Client: The target is an acyl-CoA thioesterase from Pseudonocardiaceae, and the sequence may be one domain of it. The binder is a 71-residue minibinder.
Target sequence: MSHTLTHRVPFADTDASGRIHWSSVFRWVELAEHELLRAAGVVDVGPFPRRAAEVSYLRGLAAGDEVEIRLDVVRTGRTSVTYGWQVTRDGEVCVEGGHTVVHVDGDGRPAPWPVPAAVSPGR
Starting binder, the first template: MSPLEGLRLTLRAPPPGDELMVRATMPPRRLRAQAREILREARRLAREFSGVEETRQEGDTLVLRMRRRRA

Here is the predicted structure of the unmutated complex.
Amino acid sequence: MSHTLTHRVPFADTDASGRIHWSSVFRWVELAEHELLRAAGVVDVGPFPRRAAEVSYLRGLAAGDEVEIRLDVVRTGRTSVTYGWQVTRDGEVCVEGGHTVVHVDGDGRPAPWPVPAAVSPGR
Amino acid sequence: MSPLEGLRLTLRAPPPGDELMVRATMPPRRLRAQAREILREARRLAREFSGVEETRQEGDTLVLRMRRRRA
Repeated sequence: MSHTLTHRVPFADTDASGRIHWSSVFRWVELAEHELLRAAGVVDVGPFPRRAAEVSYLRGLAAGDEVEIRLDVVRTGRTSVTYGWQVTRDGEVCVEGGHTVVHVDGDGRPAPWPVPAAVSPGR
Repeated sequence: MSPLEGLRLTLRAPPPGDELMVRATMPPRRLRAQAREILREARRLAREFSGVEETRQEGDTLVLRMRRRRA
């Protein structure tokens, strides 16, 4: 299960030198995550807590760069989903990583995802 | 060149989430040459977790442990 988002890096996502803040990538990836979940029929996409993240910064990105963010579901658990993702510019991987999201109920406790059976293993 | 190029970050904040462990890995030559910049960037990037409790180097890896200052 995968989703691709096209994004042009805005100046707001860079520092005074024109290089991206590391945290900008997580915002872009979160947008792709929400689009993937909505396309799969998930009504409440979050935000939900992040338990873990791994990121490799391979090449620099700057304002005005046009990138493609590919997000894949790597693993699904009862209350969590692990994503893998890549940010490419002109077919070249610039940043890549993954993260794990934990679904929580109204009390903040881990709970099964309210998603189609293909994503959630059910009760 | 971006000071982040060649950096790998691992962040873990398991529930209840009052601690963040950051592991920053870079090739040893670059790590030695850029250690201060990498450390500054890691602290800047983890602003919601302030009050660094521990910093150490394990070969090609810098390990930072931080506490959440506010919920």
The structures and outcomes discussed here are all computed by a model; they are plausible, but no experiment has checked them.

Client: Take E41D first. E41 is on the binder's first helix and has no steady contact with the target. Is the replacement predicted to be an upgrade over the template?

Consultant: No, it's predicted to be a sideways move, so E41 stays. D41 does gain a hydrogen bond to the target's W22 and packs against it. The negative charge is kept on a shorter side chain, and the contacts don't show why the gain counts for so little.

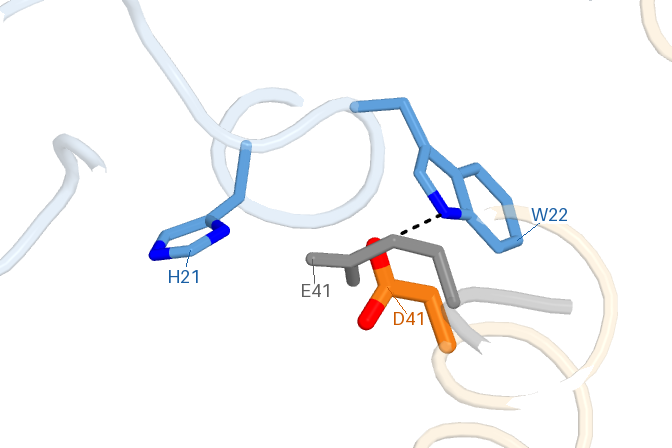
E41D on the binder, old side chain gray and new one orange, near the target's H21 and W22 in blue, with the old binder laid onto the new pose. Throughout, dashed lines are the polar contacts of just the one model drawn; the text follows the consensus of the predictions, so the two can differ.

Client: Next, A13V. A13 sits on the binder's first strand, where its backbone pairs by hydrogen bond with the backbone of the target's R51. What does the replacement do to the predicted strength of the complex?

Consultant: It strengthens it, according to the model, and V13 joins the template. The backbone pairing with R51 is unchanged, so the benefit probably comes from the side chain: valine is bulkier than alanine, and its branched shape suits a strand.

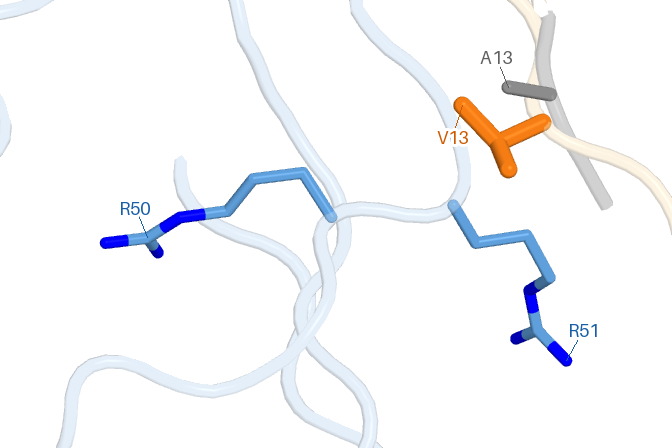
A13V on the binder's first strand, beside the target's R50 and R51.

Client: Now P3I, in the loop ahead of that strand. P3 packs against the target's R19. Is this variant expected to bind worse than the template?

Consultant: Yes, it is expected to be worse, and P3 stays. I3 has no steady contact with the target. Nearby, the binder's L4 picks up the target's I20, but E41 loses both its hydrogen bond to H21 and its packing there. Losing the contacts with R19 and H21 likely outweighs the one gained.

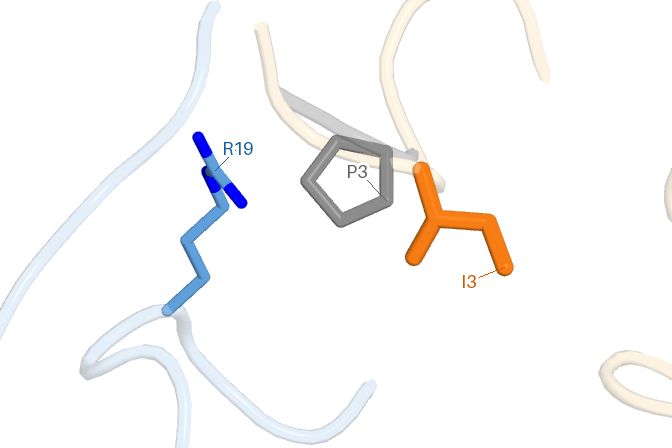
P3I in the binder's leading loop, near the target's R19.

Client: What about R44F on the first helix? R44 lies close to the target's R27, a positive charge near another positive charge. Is it a predicted upgrade?

Consultant: No, the model calls it a downgrade, and R44 is kept. F44 packs against the target's S23, while E41 no longer packs on H21. Removing a like-charge clash might have been expected to help, but a greasy ring probably gains little from a small, polar serine.

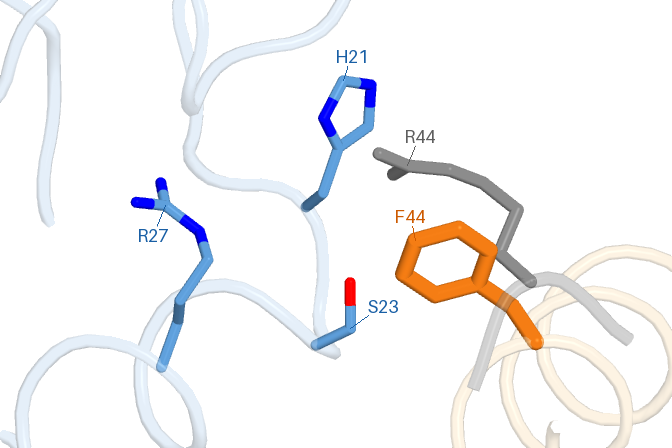
R44F on the binder's first helix, near the target's H21, S23 and R27.

Client: Consider L9A, on the first strand. L9 packs against the target's W22 and Y57, and its backbone pairs with that of V55. What happens to the predicted strength?

Consultant: It weakens, so L9 remains. The modelled binder settles into a different pose, in which A9 only grazes the target's E30. Alanine is probably too small to replace leucine's packing against the two aromatic residues.

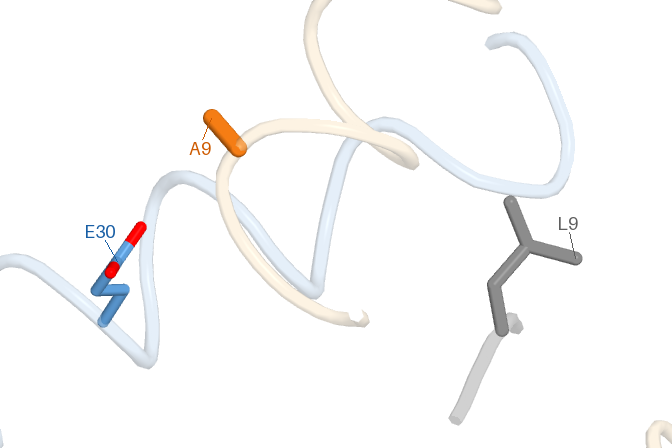
L9A on the binder, near the target's E30, with the old binder laid onto the new pose.

Client: T10R is one position along. T10 makes only slight contact with the target's A53 and E54. Is the arginine variant predicted to bind worse than the template?

Consultant: No, the two are predicted to be equivalent, and T10 is retained. R10 packs on E54 and forms a salt bridge with it, as opposite charges should. Whatever offsets that gain isn't visible in the contacts.

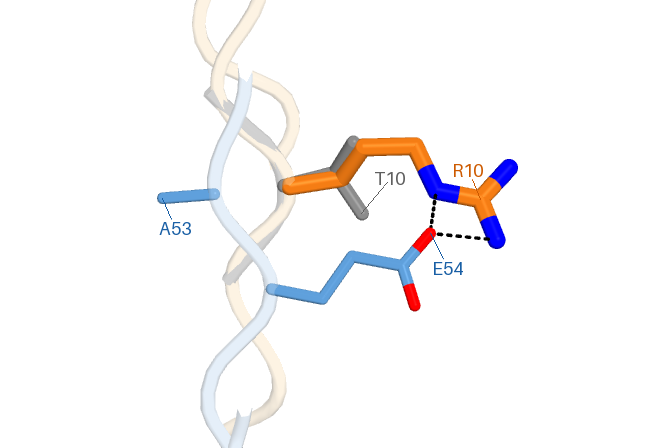
T10R on the binder's first strand, near the target's A53 and E54.

Client: E5D, then, back in the leading loop, where E5 packs against the target's L58. Would the model rate it an upgrade?

Consultant: No, it rates it a sideways move, and E5 stays. D5 leaves L58, packs on R59 instead, and its side chain hydrogen-bonds to the backbone of G60. The acid survives the change, and one set of contacts seems to be traded for another of similar worth.

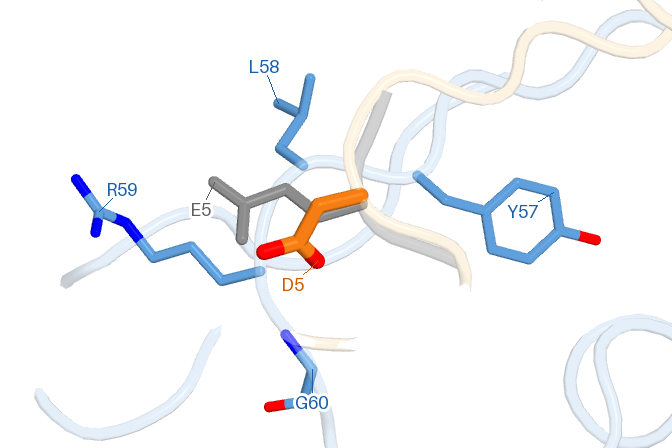
E5D in the binder's leading loop, near the target's Y57, L58, R59 and G60.

Client: Here is a pair, L7I with E37S. L7, on the first strand, packs on the target's Y57 and pairs with it backbone to backbone. E37, on the helix, lies close to D15, another negative charge. What do they do together to the predicted strength?

Consultant: Together they weaken it, and neither is adopted. I7 keeps the backbone pairing but loses the packing on Y57, while S37 has no steady contact. The lost packing is a reasonable suspect, but since the two replacements came together, the blame can't be divided.

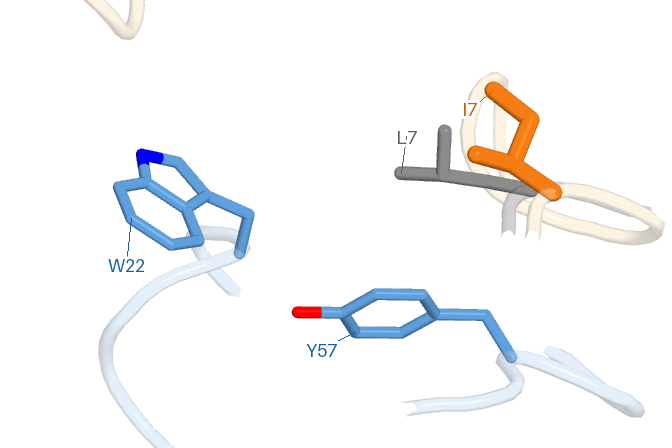
L7I on the binder's first strand, near the target's W22 and Y57.

Client: I38L is a subtle one on the first helix. I38 touches the target's W22 only lightly. Is the leucine variant expected to be worse than the template?

Consultant: Yes, it is expected to be worse, and I38 stays. Oddly, L38 packs more firmly on W22. The two side chains are equal in size and differ only in shape, and the contacts don't explain the loss.

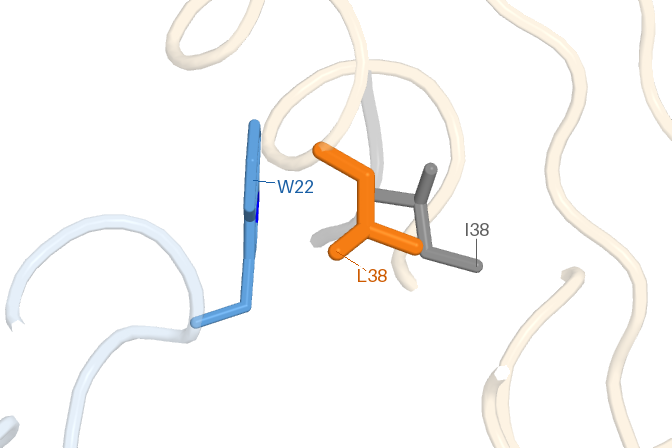
I38L on the binder's first helix, near the target's W22.

Client: Now L11D, on the first strand. L11 packs on the target's F26 and A53, and its backbone pairs with A53. Is it a predicted upgrade?

Consultant: No, it's a predicted downgrade, and a large one, so L11 stays. The model can't place this variant with any confidence, which leaves no new contacts to read. The likely reason is that aspartate brings a charge to a spot lined by greasy residues.

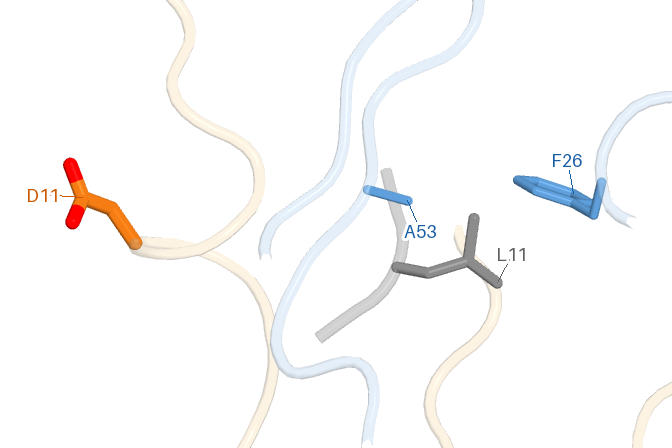
L11D on the binder, near the target's F26 and A53, with the variant laid onto the earlier design's pose.

Client: Back to position 7, with L7A this time. The leucine still packs on Y57 and pairs with its backbone. What is the effect on predicted strength?

Consultant: The complex is predicted to weaken, and L7 is kept. Again the model settles on no reliable placement, so any contacts of A7 would be guesswork. Alanine probably leaves too little side chain to pack against Y57.

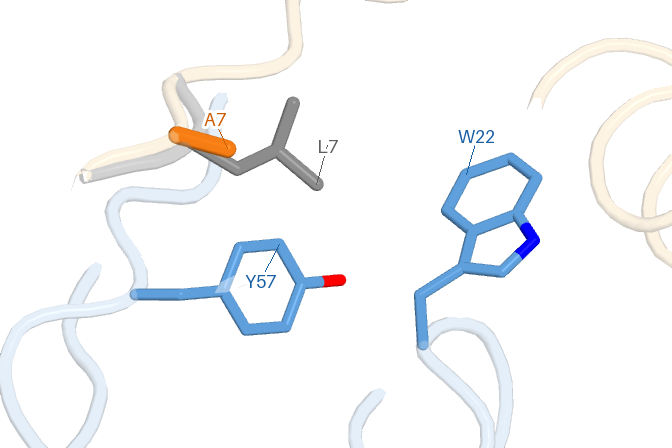
L7A on the binder's first strand, near the target's W22 and Y57.

Client: G17F puts a large ring in a loop after the first strand, where G17 has no steady contact with the target. Is this variant predicted to be worse than the template?

Consultant: No, it is predicted to be better, and F17 joins V13 in the template. The ring packs against the target's P49 and V102, so a position that offered nothing now probably adds greasy contact.

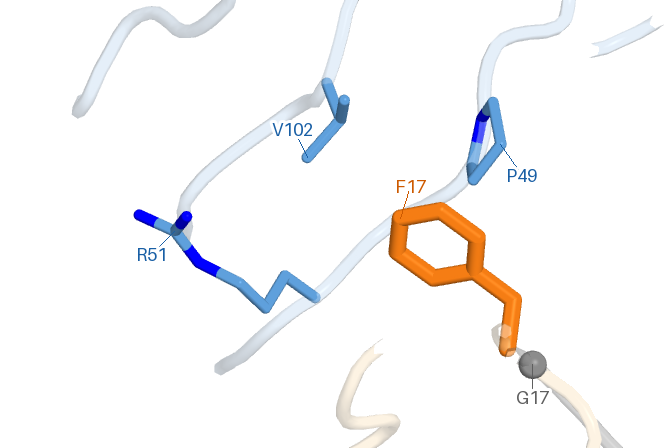
G17F in the binder's loop, near the target's P49, R51 and V102.

Client: Could a ring also help at position 7? In the current template L7 packs on both W22 and Y57 and pairs with the backbone of Y57. Is L7F an upgrade in the model?

Consultant: No, it's a severe downgrade by prediction, and L7 stays. F7 keeps all of those contacts, but F17 shifts, losing P49 and V102 and packing on R51. Phenylalanine is probably too bulky for this position.

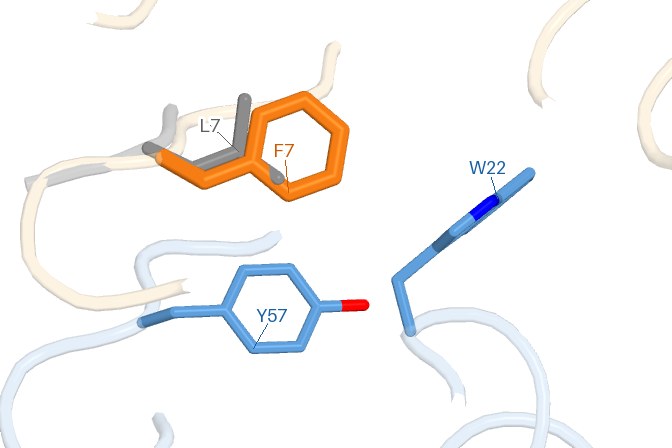
L7F on the binder's first strand, near the target's W22 and Y57.

Client: V52A is on the binder's third strand, where V52 has no steady contact with the target. What does it do to the predicted strength?

Consultant: It strengthens it, and A52 enters the template. A52 touches nothing on the target either, and F17 even loses its packing on P49 and V102. The contacts therefore don't account for the gain.

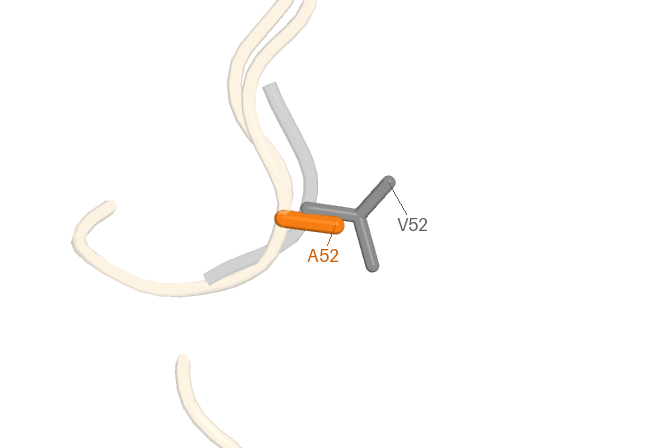
V52A on the binder's third strand, with no target residue close enough to be drawn.

Client: Another pair: L4I in the leading loop and L9I on the first strand. L4 packs on the target's I20, W22 and Y57; L9 packs on W22 and Y57 and pairs with the backbone of V55. Is this variant expected to be worse?

Consultant: No, it is expected to be better, and both isoleucines are carried forward. Each keeps its predecessor's contacts, while E5 gains packing on R59 and L7 on W22. Isoleucine is as greasy as leucine but branched differently, which may improve the fit. How much each replacement contributes is unknown.

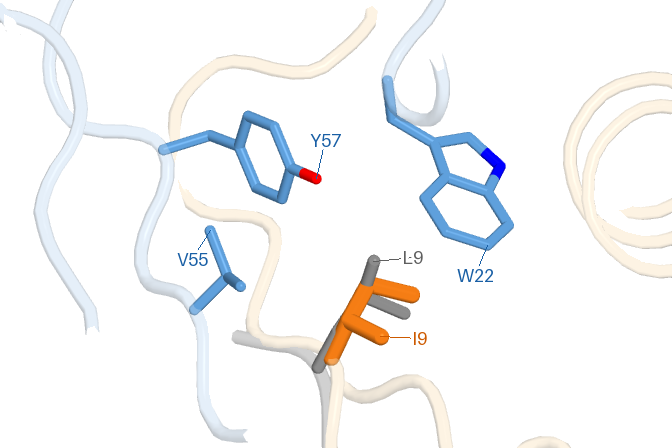
L9I on the binder's first strand, near the target's W22, V55 and Y57.

Client: And R8P, on the same strand? R8 hydrogen-bonds to the target's S56. Does the model see an upgrade?

Consultant: No, it sees a drastic downgrade, and R8 stays. The variant has no dependable pose, so P8 has no contacts worth reading. Proline lacks the backbone N-H that strands use for pairing, so it probably disrupts this one.

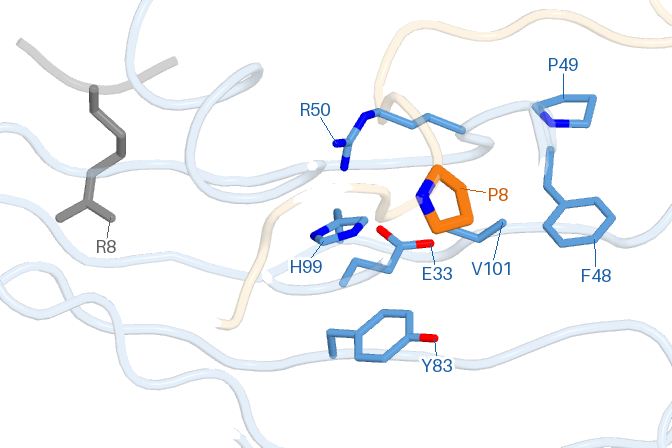
R8P on the binder, with the target's F48, P49 and R50 among the residues drawn, and the variant laid onto the earlier design's pose.

Client: Which design comes out best overall?

Consultant: The template carrying L4I, L9I, A13V, G17F and V52A, predicted to be far better than the starting binder.
Final binder: MSPIEGLRITLRVPPPFDELMVRATMPPRRLRAQAREILREARRLAREFSGAEETRQEGDTLVLRMRRRRA

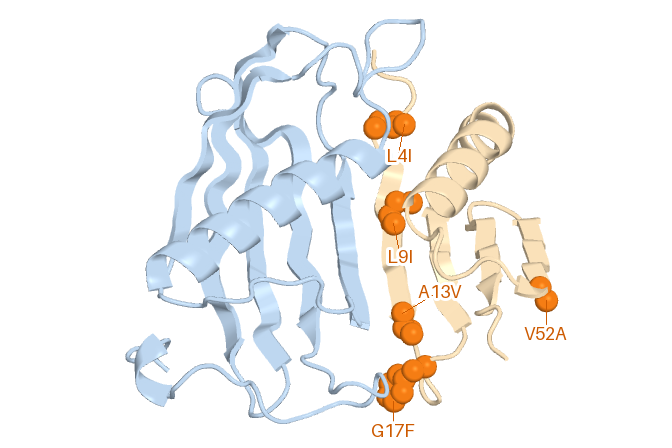
The whole final complex, target pale blue and binder pale orange, with the side chains that differ from the start as orange spheres.

Client: So what does this target want from a binder?

Consultant: The predictions favor a strand that pairs with the target's own edge, from R51 to Y57, and presents greasy side chains to W22, Y57, F26 and A53. Position 7 wants leucine: alanine and phenylalanine both fail there, and isoleucine falls short in company with E37S. Position 9 needs bulk, leucine or isoleucine rather than alanine. Isoleucine at 4 and 9 looks favorable, though only as a pair. Position 11 should stay greasy and uncharged, position 8 should avoid proline, and position 13 prefers valine to alanine.

Around that core, proline at 3 suits R19 better than isoleucine does, and phenylalanine at 17 beats glycine. On the helix, isoleucine at 38 is favored over leucine, and arginine at 44 over phenylalanine, despite R27 nearby. Positions 5 and 41 accept either acid, and position 10 takes threonine or arginine equally well. Alanine at 52 helps without touching the target, so residues away from the interface deserve attention too. Above all, avoid charge, proline or a poor fit in size along the pairing strand's core.